# A nanobody against an ABM domain-containing protein

The target, an ABM domain-containing protein from Pseudomonadota: MPGKPERRAELESKLLYILDQMSKEPDFINTYLHRSLEDPDTLVLYENWACSEQHFKDHHLKASYRREYEAVLADLLKAPRTLEFLTPVRDYQKAGN

The starting nanobody, numbered sequentially along the chain rather than by an antibody scheme: QVQLVESGGGLVQAGGSLKVSCAASGRTIRTYIMAWFRQAPGKEREFVSGIYLLGDAHYADSVKGRFTISRDNTKNTVSLQMDSLKPEDTAVYYCAAANPFLNSIRDPEEYEYWGQGTQVTVSS

The two are predicted to dock like this:
């Protein structure tokens, strides 16, 4: 999500509210939120959900708590956000976590 | 329901320093924009400072460079460090919370939850 530099605090705060609401959903596993080091106004989310792509699109993307966010999001961004659906292949974690 | 309780007000000489704190309960402040407002007798409540969820801070011009807002989501508190205090800083200081979809961080009408206030008095 490539944010406008002058709207960074607004975008981040609104997004964190949405992520908090998402975290209460039964299908929610986790999300990792990053700033791009090359462009710190670009936010990158890596989301994990226990649902199909179709269920996510039909339910979670259309959730009522997203309405205000979706209405203002284009004004906060310098370019359209991208969304890509991924299938897990393998994960690796250091032992002892 | 968020309940806000300010503390740390008092009497201080001009040029001195004071820290006011706001303890929140009922809900975590991690998803709220937090702010300090102040009101002197016979005046309207005015914006002092506000802080976004990840720590981006905004200040009224009259306090910029002298006051520092901070938040601690783990302790559920917001603080205002006030340095180089002046008699015109004398007021009741209020802590306030708003959800992030407010239109202006500086507008008191955007804030849903308010504390009872703490008195700060700066003598000459």
């Amino acid at each position: 999500m490539p944010g406008k530099p002058e709207r960074r605090a607004e975008l981040e705060s609104k997004l964190l509210y949405i992520l908090d609401q998402m975290s209460k959903e039964p299908d929610f596993i986790n999300t990792y939120l990053h700033r791009s080091l090359e462009d710190p106004d670009t936010l990158v989310l890596y989301e994990n959900w226990a649902c199909s792509e179709q269920h996510f699109k039909d339910h979670h993307l259309k959730a009522s708590y997203r309405r205000e966010y979706e209405a203002v999001l284009a004004d906060l961004l310098k370019a359209p956000r991208t969304l890509e659906f991924l299938t897990p292949v393998r994960d690796y974690q250091k032992a002892g976590n | 329901q968020v309940q806000l309780v300010e503390s740390g007000g008092g009497l201080v000489q001009a040029g001195g320093s004071l820290k006011v704190s706001c303890a929140a309960s009922g809900r975590t402040i991690r998803t709220y924009i937090m702010a300090w407002f102040r009101q002197a007798p016979g005046k309207e409540r005015e914006f002092v400072s506000g802080i976004y969820l990840l720590g981006d801070a905004h200040y009224a011009d009259s306090v910029k460079g002298r006051f520092t807002i901070s938040r601690d989501n783990t302790k559920n508190t917001v603080s205002l460090q006030m340095d180089s205090l002046k008699p015109e800083d004398t007021a009741v200081y209020y802590c306030a919370a708003a959800n992030p979809f407010l239109n202006s961080i500086r507008d008191p009408e955007e804030y849903e939850y308010w504390g009872q206030g703490t008195q700060v008095t700066v003598s000459s």

All structures and outcomes here are computed predictions, and none has been tested by experiment.

## CDR3 and the target's K14 and Y17

The first mutation is P to K at position 100, in the binder's CDR3. The proline rests against the target's S13, K14 and Y17 and makes a backbone hydrogen bond to K14. The mutant's predicted binding falls far below that of the running best, here the starting design, which is kept. The complex cannot be placed reliably, so there are no new contacts to read. Plausibly the loop needs proline's rigidity, and a positive charge is unwelcome beside the target's K14.

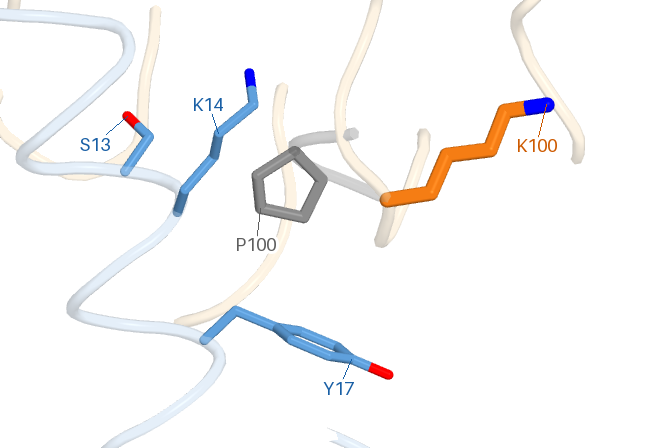
P to K at position 100, overlaid on the earlier design's pose, with the old side chain in gray, the new one in orange and the target's S13, K14 and Y17 in blue. Here and below, any dashes link polar atoms that lie close in one sampled model; some don't hold up in repeat predictions, and the text doesn't count them.

Next door, the mutation is F to M at position 101, where the ring lies against the target's K14, Y17, E68 and Y69. The change is predicted to render the binder more potent, and this mutant becomes the running best. Methionine keeps the same partners. Nearby, the binder's L102 gains a backbone hydrogen bond to K14, while its P100 stops packing against that lysine. A flexible nonpolar chain may settle among these residues more easily than a rigid ring.

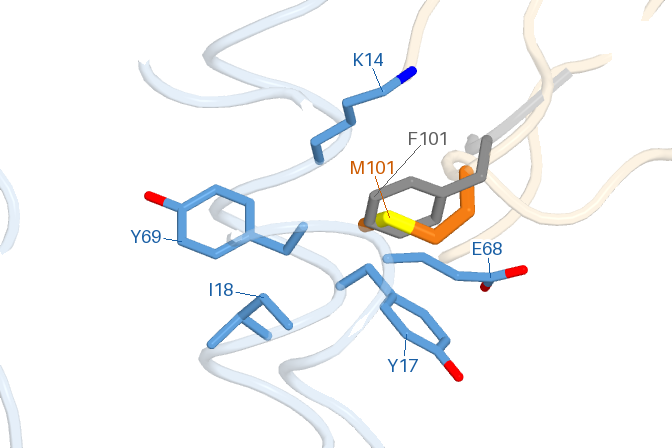
F to M at position 101, with the target's K14, Y17, I18, E68 and Y69.

## CDR2 and the helix from A9 to L16

In CDR2, the mutation Y to F at position 52 removes the hydroxyl from a ring that contacts the target's A9 and E10. I'd call it neutral for predicted binding, and the tyrosine stays. Phenylalanine meets the same residues, which suggests that the ring does the work and the hydroxyl adds little.

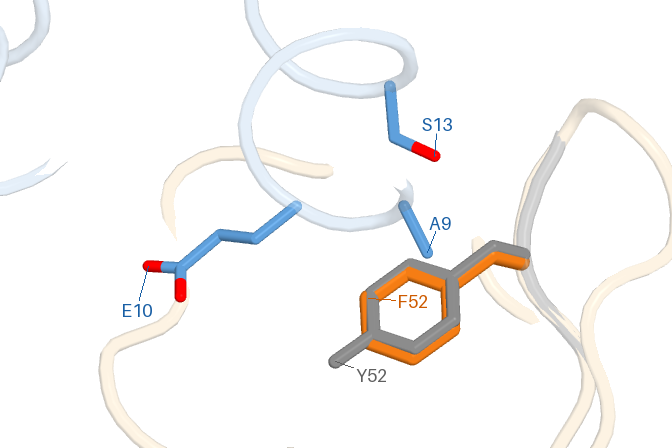
Y to F at position 52, with the target's A9, E10 and S13.

The binder's L54 leans on the target's E12 and L16, and the next mutation is L to T at position 54. In the prediction it makes for a worse binder, and it is dropped. Threonine still touches E12 but no longer reaches L16. A hydrogen bond appears elsewhere, between the binder's N99 and the target's Y17, but it apparently cannot make up for the poorer nonpolar fit here.

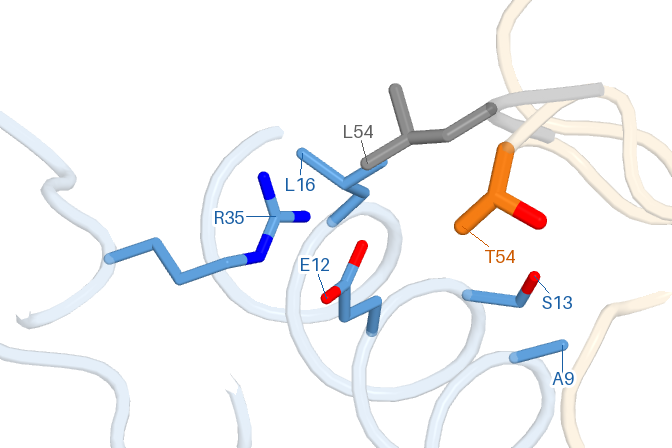
L to T at position 54, with the target's A9, E12, S13, L16 and R35.

The mutation L to I at position 54 offers E12 and L16 an isomer of their usual partner. The short version: likely much worse binding, so leucine remains. Isoleucine touches both target residues, and the contacts therefore do not explain the loss. Like threonine, it branches at the beta carbon, right beside the backbone, which may strain the loop or put bulk in the wrong place.

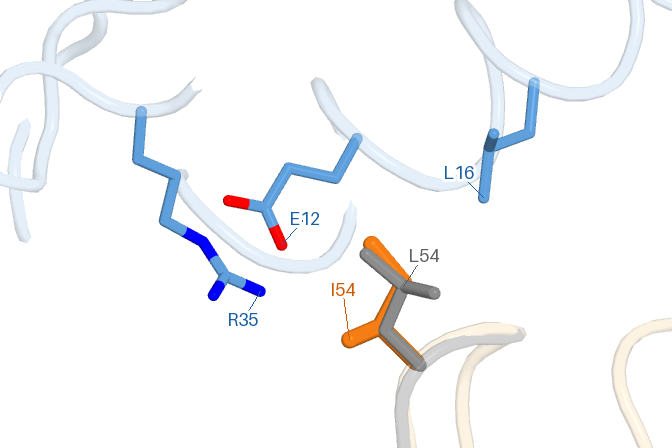
L to I at position 54, with the target's E12, L16 and R35.

With L to D at position 54, a short acidic side chain replaces the leucine lying against E12 and L16. Carrying it, the nanobody is predicted to be a far weaker binder than the running best, which stands. No dependable binding geometry emerges. Aspartate is a poor partner for the target's nonpolar L16, and it would probably bring a second negative charge toward E12, which already has the binder's D56 close by.

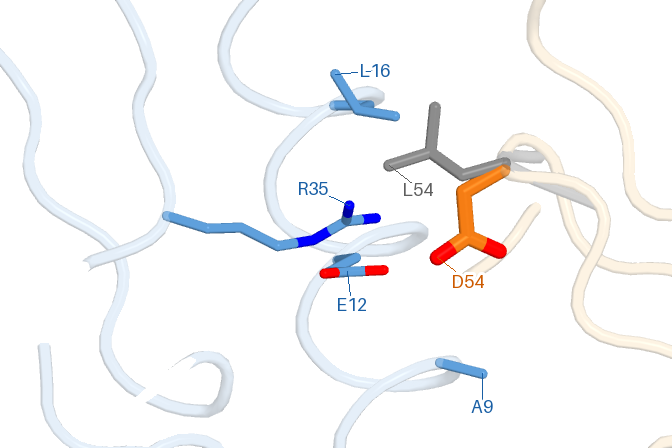
L to D at position 54, overlaid on the earlier design's pose, with the target's A9, E12, L16 and R35.

## Positions 102, 31 and 54

Back in CDR3, the mutation is L to R at position 102. This leucine's contact with the target is its backbone hydrogen bond to K14. The mutant's modelled binding underperforms the running best, and leucine is retained. The hydrogen bond survives, and the binder's M101 even gains a backbone bond to K14, so the contacts give no clear cause. Leucine may help shape the loop, and arginine's charge may also sit badly near the target's lysine.

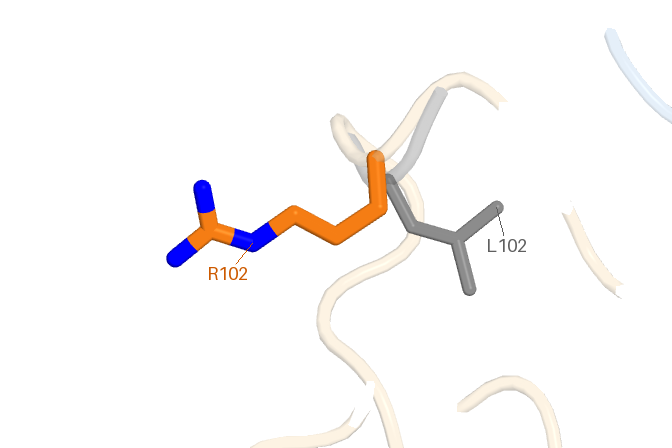
L to R at position 102, with no target residue close enough to be drawn.

In CDR1, the mutation T to Q at position 31 lengthens a polar side chain that touches the target's D20. It is expected to leave the binder about as potent as the running best, and is not adopted. Glutamine rests on D20 as threonine does, so extra polar reach seems to buy nothing.

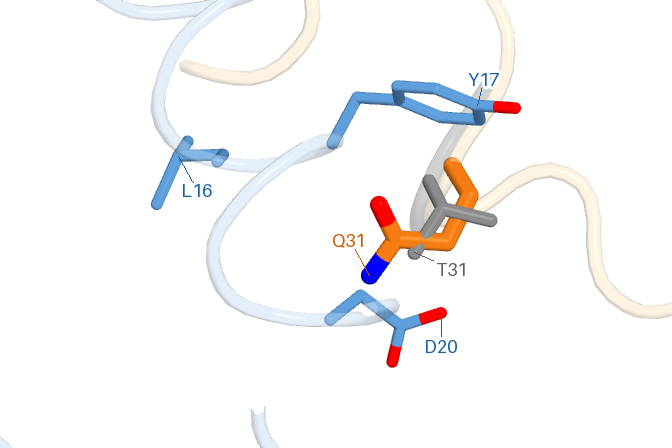
T to Q at position 31, with the target's L16, Y17 and D20.

The mutation T to H at position 31 puts an imidazole ring in place of the threonine beside D20. On the prediction, I'd call it neutral for binding, and threonine stays. Histidine both packs against D20 and forms a hydrogen bond with it. Such a bond can be worth little, since both partners give up bonds to water to make it, and that may be the case here.

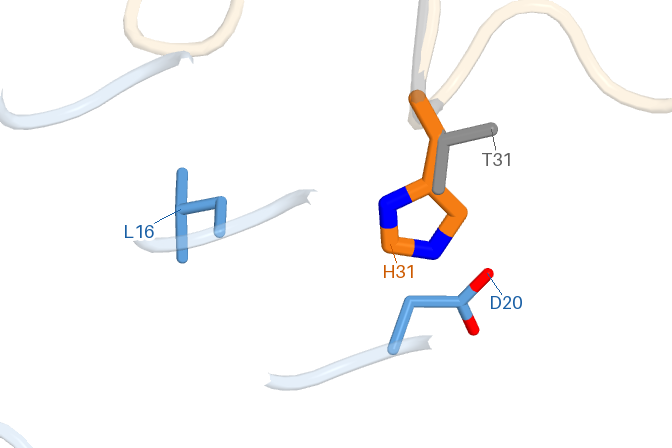
T to H at position 31, with the target's L16 and D20.

Next comes L to W at position 102, the residue whose backbone bonds to the target's K14. This makes for a far worse binder in the model, and the running best is unchanged. The mutant's placement on the target is too uncertain to interpret. Together with the arginine result, this suggests that larger side chains disturb CDR3 here, even though leucine binds the target only through its main chain.

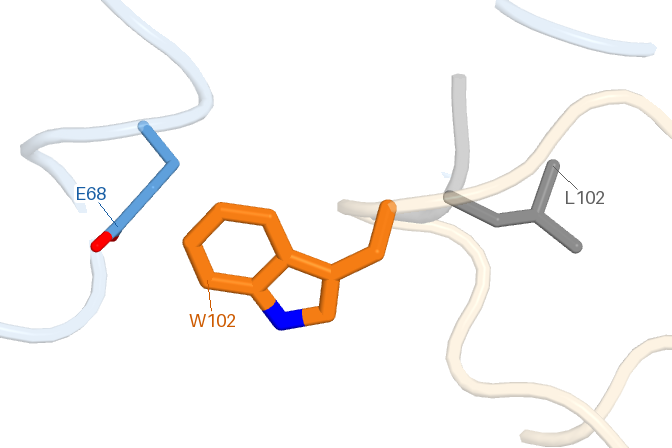
L to W at position 102, with the target's E68.

The mutation L to R at position 54 swaps the leucine against the target's E12 and L16 for a long, positively charged side chain. In brief, binding is predicted to be far worse, and the mutation is discarded. The model finds no trustworthy arrangement of the complex. Arginine could in principle pair with E12, but the target's R35 is also nearby. With both charges faring so badly, the position seems to need a nonpolar fit more than an electrostatic partner.

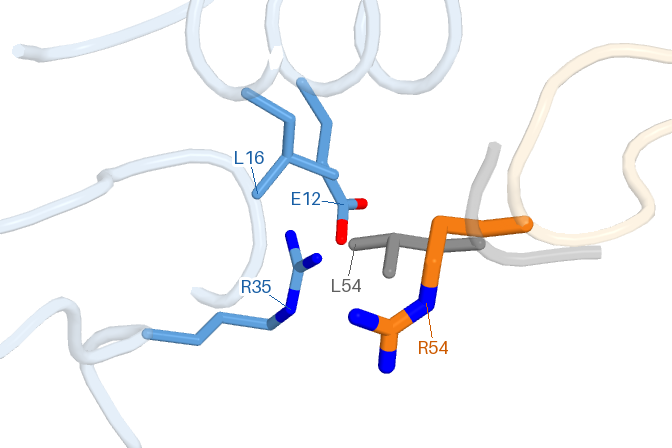
L to R at position 54, with the target's E12, L16 and R35.

With T to L at position 31, the small polar residue touching the target's D20 becomes larger and nonpolar. The nanobody carrying it is predicted to be a stronger binder and takes over as the running best, now with L31 and M101. Leucine still simply packs against D20, so the contacts do not account for the gain. The target's L16 and Y17 lie close by, and these surroundings may suit a hydrocarbon side chain better than threonine, glutamine or histidine.

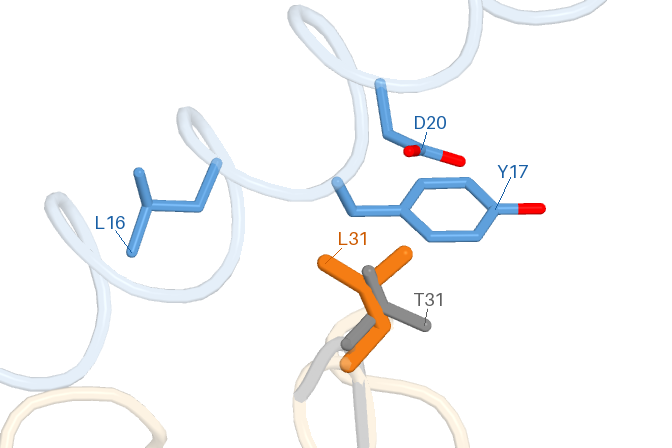
T to L at position 31, with the target's L16, Y17 and D20.

## Side chains around the target's S13 and Y17

The mutation Y to W at position 52 enlarges the CDR2 ring that lies on the target's A9 and E10. This mutant's computed binding outperforms the running best, and W52 is carried forward with L31 and M101. Tryptophan keeps those contacts and extends to S13, a turn further along the helix. Since losing the hydroxyl makes little difference, the benefit probably comes from the broader ring covering more of the helix.

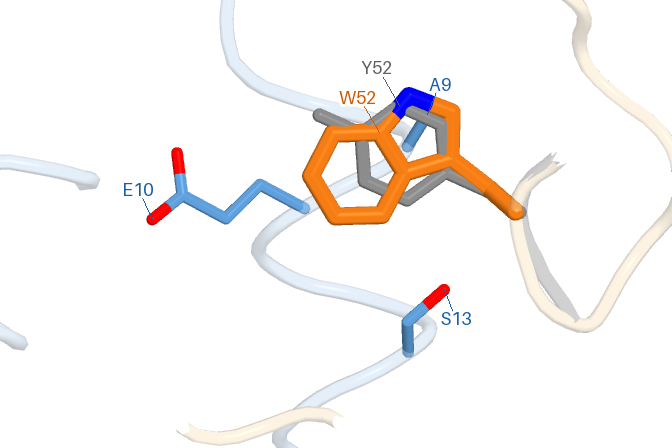
Y to W at position 52, with the target's A9, E10 and S13.

The mutation M to F at position 101 restores the original residue. In the running best, the methionine contacts the target's K14, Y17, I18, E68 and Y69. The reversal is predicted to render the binder less potent, so methionine stays. Phenylalanine touches the same residues, but its neighbors adjust: the binder's L31 now meets Y17, P100 packs against K14 again, and N99 loses its packing on Y17. Methionine is thus preferred in both backgrounds, perhaps because it adapts to the site where the ring makes the loop adapt.

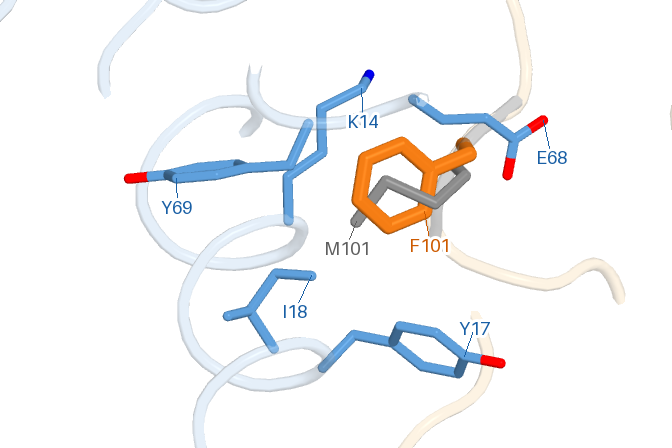
M to F at position 101, with the target's K14, Y17, I18, E68 and Y69.

In CDR1, the mutation I to H at position 33 alters a residue that only grazes the target's S13. I'd call it a heavy loser for predicted binding, and isoleucine is kept. The resulting complex is too poorly defined to show contacts. So slight a touch can hardly explain the loss. Isoleucine may instead support the neighboring loops, a job for which a polar ring is ill suited.

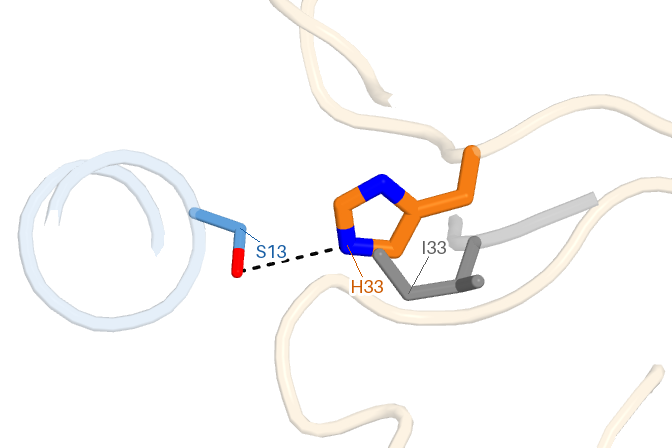
I to H at position 33, with the target's S13.

The mutation L to V at position 54 shortens the side chain against the target's E12 and L16 while keeping it nonpolar. It makes for a far worse predicted binder and is not kept. Valine touches E12 but loses L16, and the binder's D56 is no longer close to the like charge of E12, a relief that evidently does not compensate. Threonine, isoleucine and valine all branch at the beta carbon and all fall short, which points to leucine's particular shape. The contacts do not show why threonine suffers least.

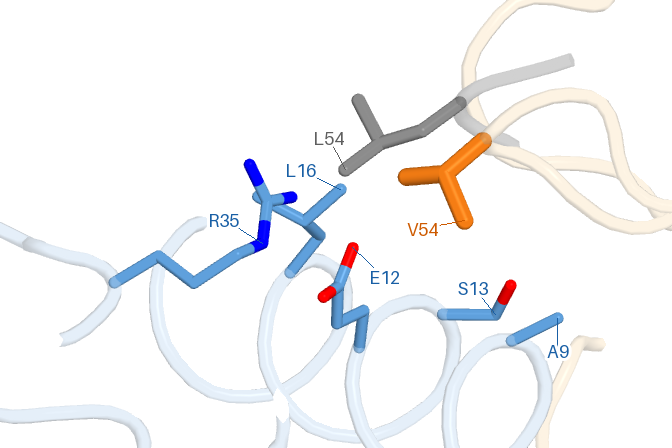
L to V at position 54, with the target's A9, E12, S13, L16 and R35.

## The whole interface

The best design overall combines T to L at position 31, Y to W at position 52 and F to M at position 101. It is predicted to bind far better than the starting nanobody, with a confidently modelled interface.

Its sequence: QVQLVESGGGLVQAGGSLKVSCAASGRTIRLYIMAWFRQAPGKEREFVSGIWLLGDAHYADSVKGRFTISRDNTKNTVSLQMDSLKPEDTAVYYCAAANPMLNSIRDPEEYEYWGQGTQVTVSS

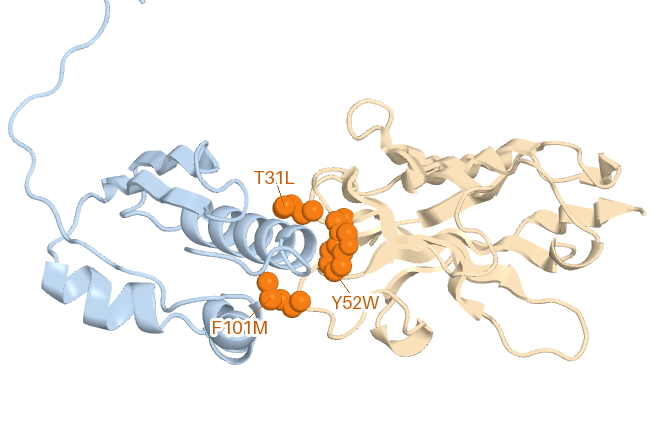
The whole final complex, with the target in pale blue, the binder in pale orange and the side chains that differ from the start as orange spheres.

The predictions favor a binder that lays well-fitted, largely nonpolar side chains along the target's helix from A9 to D20. In CDR2, that means a broad aromatic ring at position 52, over A9, E10 and S13, and leucine at position 54, against E12 and L16. In CDR3, it means proline at 100 and a flexible methionine at 101, the latter among the target's K14, Y17, I18, E68 and Y69, followed by leucine at 102. In CDR1, leucine is preferred to the polar residues tried at 31, and isoleucine to histidine at 33.

Polar contacts complete the modelled interface. The backbones of the binder's P100 and L102 bond to the target's K14, its N99 bonds to Y17, and its R30 forms a salt bridge with D20. Its L53 makes a backbone hydrogen bond to S13 and also contacts L16. Positions 30, 53 and 99 are never mutated, so their individual worth is unknown.

The predictions argue against charged or beta-branched residues at 54, lysine at 100, and arginine or tryptophan at 102. They also give no reward for the added hydrogen bond from position 31 to D20. On this surface, side-chain shape appears to matter more than extra polar contacts.